The target was an ABC transporter ATPase from Flavobacteriales.

Target sequence: MVIEFDKISSHSPIWVFQSNKILDSLLVTKIEVDIINFLNNWTSHNLEIKSSYKILHGLFLIISVESNFSNPSGCSIDKLINFIKKINQLYDIDFLNRLNISYRDGNMVKLVDIAGFKKLILEGTITSDTIIFNNTLNIKAELNENWEIKASKSWCKKYFYGKQN

Starting minibinder: MEESEEEKEYKKRVYRKKLKKLKKKIKKGANEEDYEELDRLMEEIGDDEELLNLWFDAKDLAKNVYRIQLAAQ

Every structure and binding outcome here came from prediction, not measurement.

The first variant changed the binder's asparagine 53 to methionine and alanine 71 to leucine. Asn53 had hydrogen-bonded to target Arg98 and touched Leu99, while Ala71 had made a backbone hydrogen bond to target Asn71. The swaps seemed inconsequential for predicted binding, so the starting design remained the parent, the best design so far. Met53 kept only target Leu99, and Leu71 reached target Pro13, Val65, Ser67 and Pro72. New packing may have offset the lost hydrogen bonds.

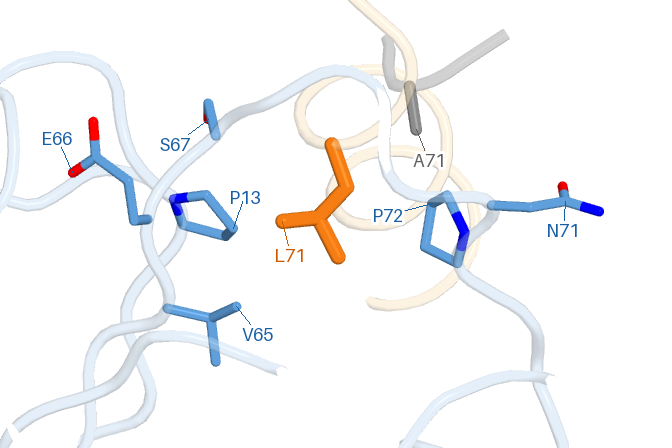
Alanine 71 to leucine, with the old side chain gray, the new one orange, and target residues including Pro13 and Pro72 blue. Here and below, any dashes link polar atoms that lie close in one sampled model; a bond that most other predictions lack is treated as absent in the text.

Next came glutamate 43 to isoleucine, leucine 52 to histidine, aspartate 57 to glutamate and asparagine 64 to leucine. Glu43 and Asp57 had formed salt bridges with target Lys157 and Arg98, while Leu52 and Asn64 had touched target Leu99 and Ile77. Introducing these swaps gave a decline in predicted binding. The binder shifted, both bridges disappeared, and His52 lay against target Leu99 and Trp155. A polar ring may have suited that hydrophobic patch poorly, though no swap was isolated.

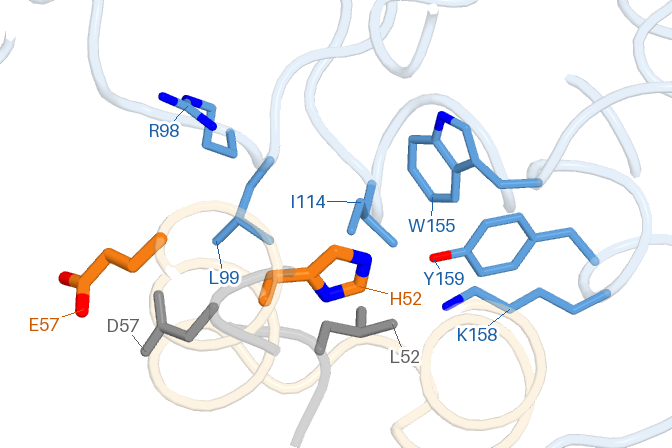
Leucine 52 to histidine and aspartate 57 to glutamate, near target Arg98, Leu99 and Trp155.

Another variant combined glutamate 43 to arginine, isoleucine 45 to valine, glutamate 49 to phenylalanine and phenylalanine 56 to leucine. On the target, Glu43 had paired with Lys157, Ile45 had grazed Lys158, Glu49 had touched Leu99, and Phe56 had nestled among Arg98, Leu99 and Trp155. This variant was predicted to bind far less avidly than the parent. It could not be placed reliably, so no contacts explained the drop, although losing the aromatic ring at 56 was a plausible cause.

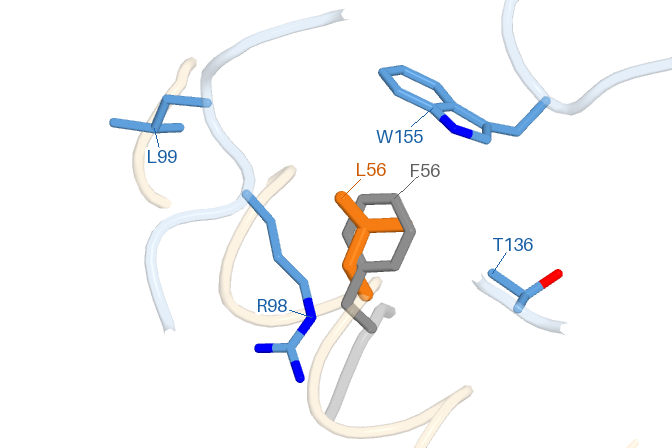
Phenylalanine 56 to leucine, with target Arg98, Leu99, Thr136 and Trp155.

Phenylalanine 56 to glutamine, alone, replaced that same ring between target Arg98, Leu99 and Trp155. Placed in the parent, it seemed highly unfavorable to predicted binding. Again no dependable complex emerged. The patch probably needed a large hydrophobic face that a flexible, polar amide could not supply.

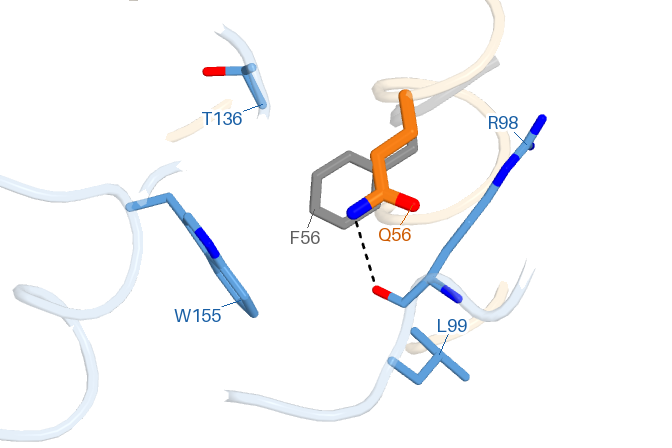
Phenylalanine 56 to glutamine, beside target Arg98, Leu99 and Trp155.

Lysine 63 to threonine shortened a residue that had touched target Thr136 and Asn138 and hydrogen-bonded to the Leu137 backbone. The result was no real shift in predicted binding. Thr63 touched and hydrogen-bonded to target Asn138, perhaps trading one polar contact for another.

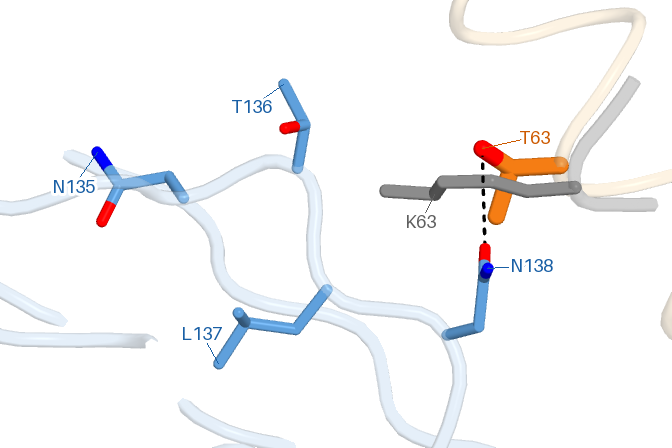
Lysine 63 to threonine, beside target Thr136, Leu137 and Asn138.

Glutamate 49 to threonine and leucine 52 to tyrosine altered residues that had both rested on target Leu99. The variant was expected to bind less avidly than the parent. Both kept that contact, and Tyr52 added packing on target Trp155 and Lys158 and hydrogen bonds to Lys158 and Tyr159. However, the binder moved, and its Asn53 let go of target Arg98. Position 52 may have accommodated rings poorly, although this swap was not isolated either.

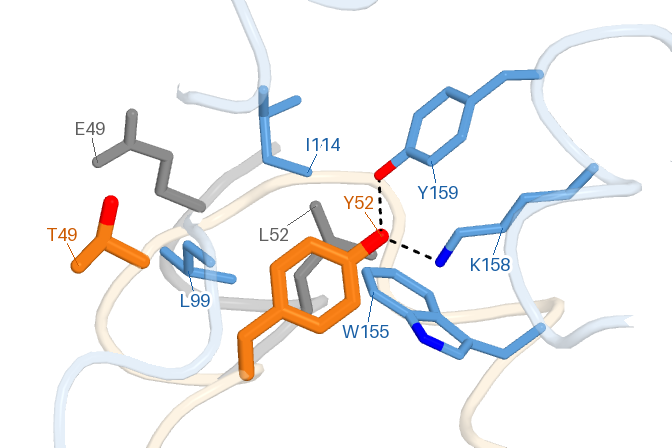
Leucine 52 to tyrosine and glutamate 49 to threonine, near target Leu99, Trp155 and Tyr159.

Tyrosine 66 to threonine removed a ring that had leaned on target Asn138. It seemed to matter little to predicted binding. Thr66 made no lasting contact, while binder Arg67 gained a hydrogen bond to the target's Asn138 backbone. The ring was apparently dispensable.

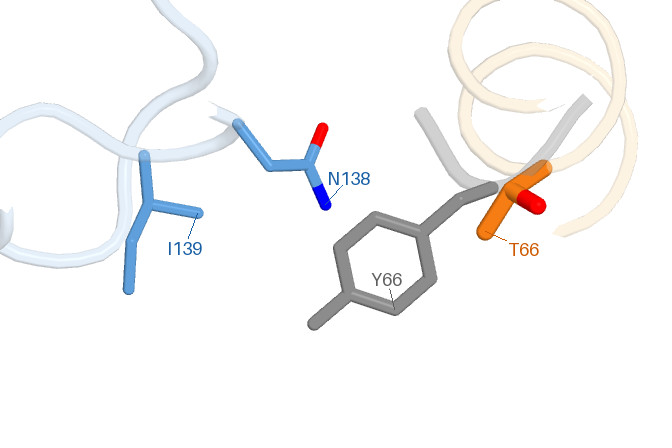
Tyrosine 66 to threonine, with target Asn138 and Ile139.

The next swaps were glutamate 49 to aspartate, asparagine 53 to glutamine, aspartate 57 to glutamate and lysine 63 to arginine. Between them, the old residues had contacted target Arg98, Leu99 and the loop from Thr136 to Asn138. Introducing them left predicted binding about level. Asp49 still touched target Leu99, and Arg63 kept the bond to target Leu137 despite nearing the like-charged Arg98. Gln53 and Glu57 gave up their bonds to target Arg98, suggesting that neither was essential.

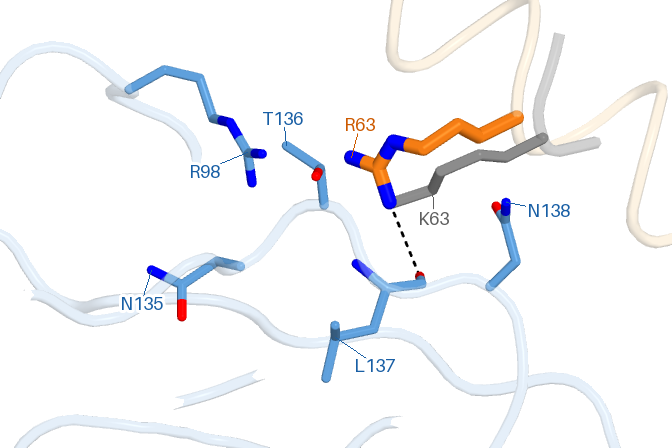
Lysine 63 to arginine, near target Arg98, Thr136 and Leu137.

Alanine 71 to threonine enlarged the binder residue that had met target Asn71. The variant was predicted to bind about as well as the parent. The binder shifted and Thr71 had no stable partner, but binder Lys27 formed a salt bridge with target Asp78, possibly compensating.

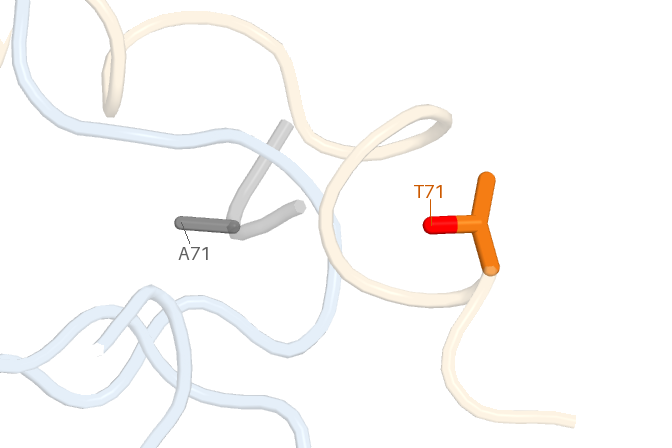
Alanine 71 to threonine, with the old binder overlaid on the new pose and no target residue close enough to draw.

Lysine 59 to leucine came with leucine 70 to glutamine. Lys59 had rested against target Thr136, whereas Leu70 had lacked a consistent partner. The pair seemed favorable to predicted binding, and this variant became the parent. Leu59 still touched target Thr136, and Gln70 stayed free. Leucine may have covered threonine's methyl group without burying a charge, but neither swap could be credited alone.

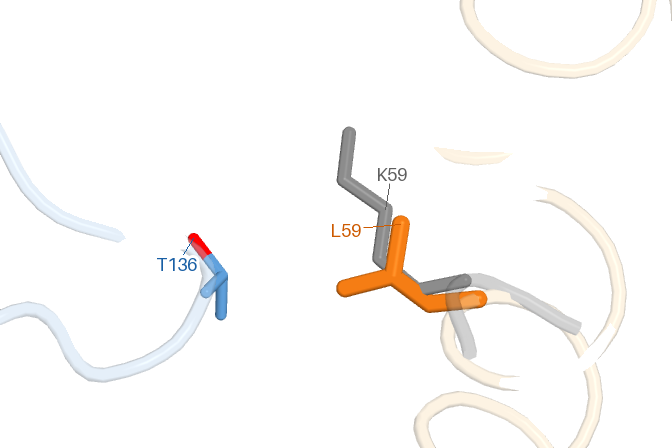
Lysine 59 to leucine, beside target Thr136.

Into this parent went glutamate 49 to tyrosine, phenylalanine 56 to glutamine, aspartate 57 to glutamate and asparagine 64 to leucine. The first three positions had covered the target's Arg98, Leu99 and Trp155 patch, and Asn64 had contacted target Trp15 and Ile77. What followed was a steep decline in predicted binding. No trustworthy placement was found. Glutamine at 56, already damaging alone, was probably sufficient to explain it.

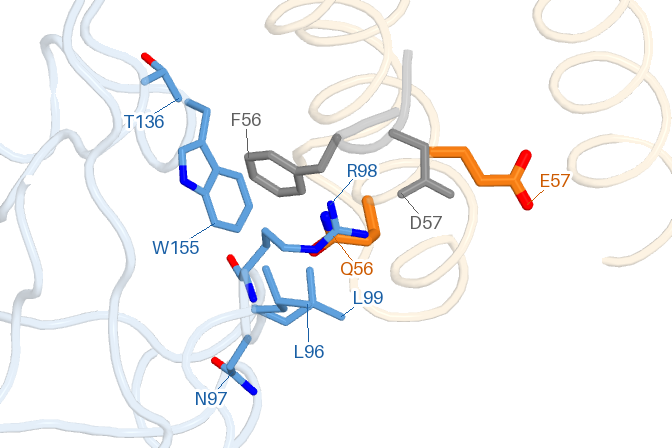
Phenylalanine 56 to glutamine and aspartate 57 to glutamate, overlaid on the earlier pose near target Arg98, Leu99 and Trp155.

Methionine 42 to aspartate was combined with aspartate 57 to glycine, aspartate 60 to histidine and asparagine 64 to glycine. Met42 had lain against target Trp155 and Lys158, both aspartates had paired with target Arg98, and Asn64 had hydrogen-bonded to target Trp15. The variant was expected to bind much less avidly than the parent. Its position on the target was uncertain. Lost packing, lost charge pairing and helix-loosening glycines could all have contributed.

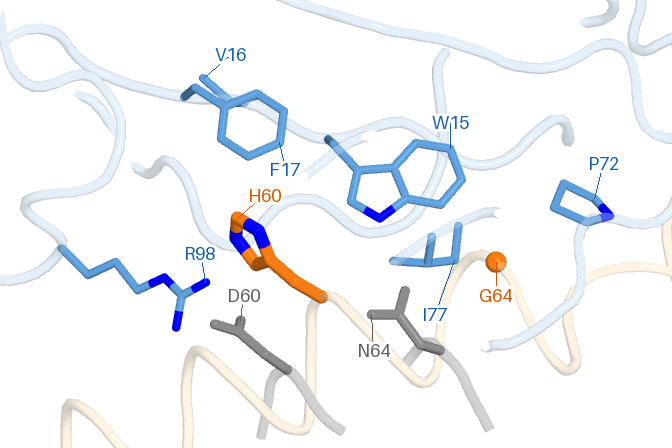
Aspartate 60 to histidine and asparagine 64 to glycine, near target Trp15, Ile77 and Arg98.

Lysine 11 to arginine changed a first-helix residue that had no regular contact with the target. It appeared inconsequential for predicted binding. Arg11 found no partner either, and keeping the charge away from the interface presumably disturbed little.

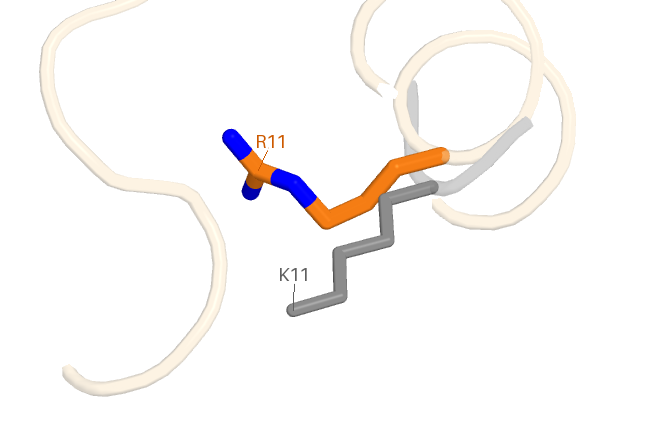
Lysine 11 to arginine, with no target residue near enough to show.

Leucine 59 to methionine revisited the contact with target Thr136. Introducing it brought no appreciable shift in predicted binding, so leucine stayed. Met59 touched the same threonine, suggesting that either nonpolar chain could serve.

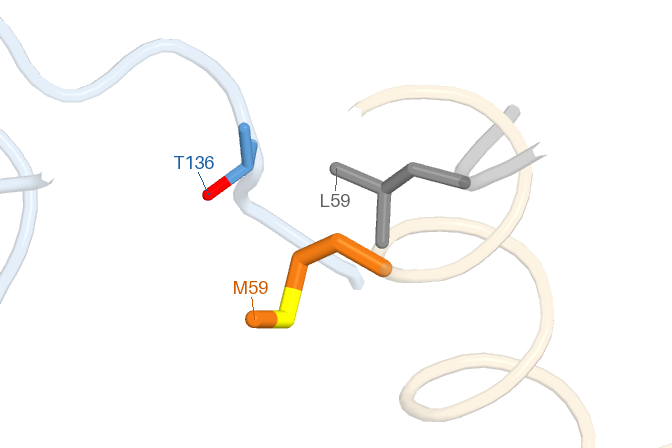
Leucine 59 to methionine, beside target Thr136.

Arginine 67 to tyrosine replaced a residue that had lain on target Pro13 and Trp15 and hydrogen-bonded to the Ile14 and Asn138 backbones. The variant was predicted to bind more avidly than the parent and took its place. Tyr67 lost those hydrogen bonds and settled against target Pro13 and Pro72. Aromatic rings often stack well on proline, so nonpolar packing probably mattered more here.

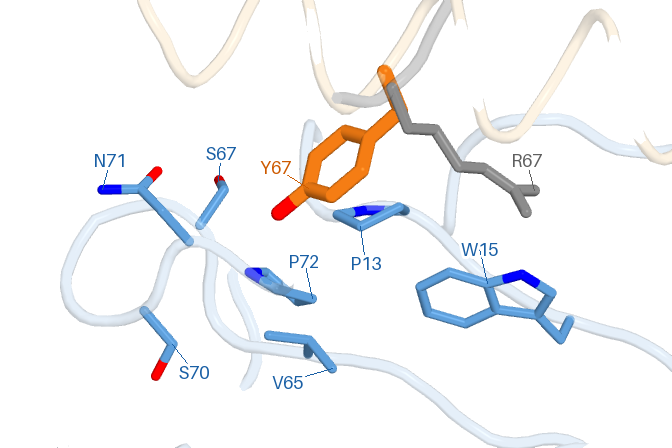
Arginine 67 to tyrosine, with target Pro13, Trp15 and Pro72.

Lysine 63 to glutamate was paired with alanine 71 to asparagine. Lys63 had hydrogen-bonded to the target backbone at Thr136 and Leu137, and Ala71 had touched target Asn71. The pair seemed strongly unfavorable to predicted binding. Glu63 bonded to target Asn138 instead, and the new asparagine only brushed the target. Since threonine at 63 and other swaps at 71 had been tolerated, negative charge near backbone carbonyls was the likelier cause.

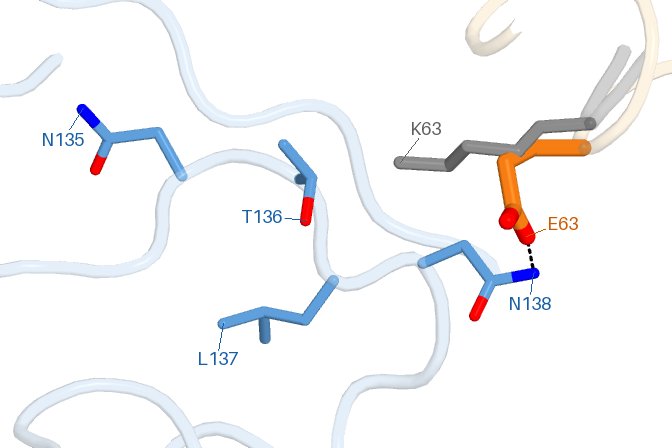
Lysine 63 to glutamate, beside target Thr136, Leu137 and Asn138.

Glutamate 49 to tyrosine and aspartate 57 to tyrosine replaced acids that had met target Leu99 and Arg98, respectively. Together they produced a decline in predicted binding. Tyr49 touched target Leu99 and Ile114, Tyr57 had no steady partner, and binder Leu52 lost target Trp155. Losing the Asp57 salt bridge had been tolerated before, so the added bulk may have been responsible.

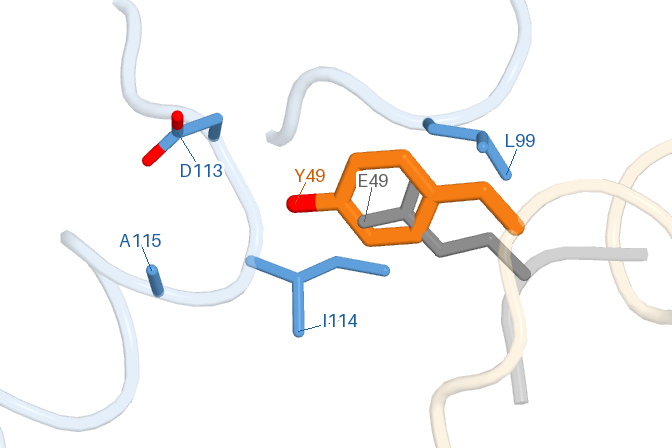
Glutamate 49 to tyrosine, near target Leu99 and Ile114.

Another variant carried asparagine 53 to serine, tyrosine 66 to alanine, tyrosine 67 to isoleucine and isoleucine 68 to alanine. On the target, Asn53 had touched Leu99, Tyr67 had covered Pro13 and Pro72, and Ile68 had met Ser73 and Ile77, while Tyr66 had been free. The variant was expected to bind more avidly than the parent and replaced it. Ile67 kept both prolines and added target Trp15 and Ile77, whereas the other new residues made little or no contact. Binder Lys63 also reached the target's Ile14 backbone. Smaller neighbors may have let isoleucine seat more closely, though no swap was tested alone.

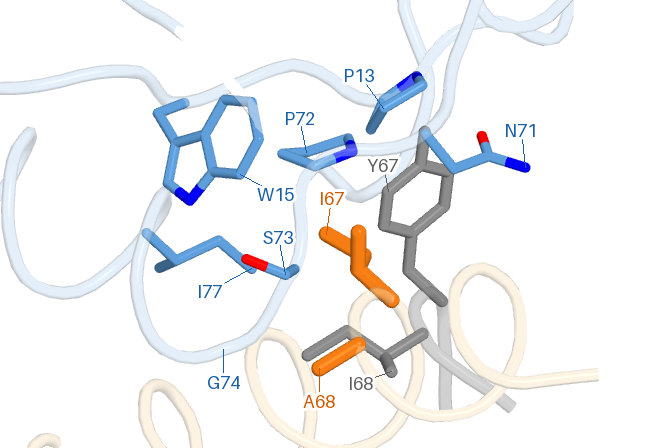
Tyrosine 67 to isoleucine and isoleucine 68 to alanine, with target Pro13, Trp15, Pro72 and Ile77.

That variant was the best overall, with predicted binding far better than at the start. It carried the new residues Ser53, Leu59, Ala66, Ile67, Ala68 and Gln70.

Final sequence: MEESEEEKEYKKRVYRKKLKKLKKKIKKGANEEDYEELDRLMEEIGDDEELLSLWFDALDLAKNVAIAQQAAQ

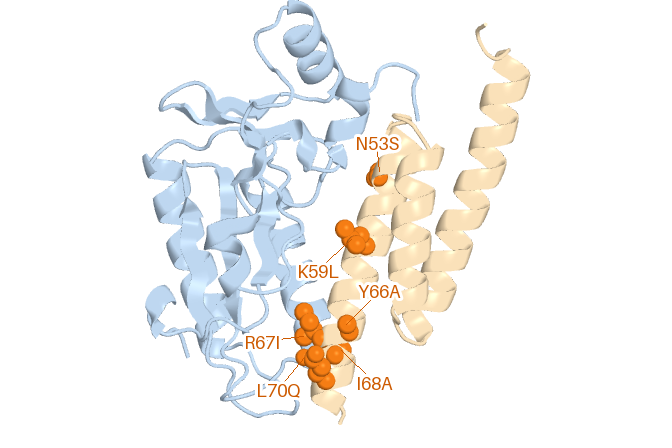
The final complex, with the target pale blue, the binder pale orange and side chains that differ from the start as orange spheres.

The predictions favored a binder whose third helix set aromatic Phe56 against target Arg98, Leu99, Thr136 and Trp155, with leucine at 52 and a nonpolar chain at 59. They also favored hydrophobic packing from position 67 onto target Pro13 and Pro72, extended by isoleucine to Trp15 and Ile77. Position 63 suited a hydrogen-bond donor, whether lysine, arginine or threonine. The best design also kept Met42 on target Trp155 and Lys158, Asp47 paired with target Lys118, Asp60 paired with target Arg98, and Asn64 bonded to target Trp15, though none was tested singly. Binder positions 53, 66 and 71 were forgiving. The predictions argued most clearly against losing the ring at 56 and, from combined swaps only, against an acid at 63 or rings at 49, 52 and 57.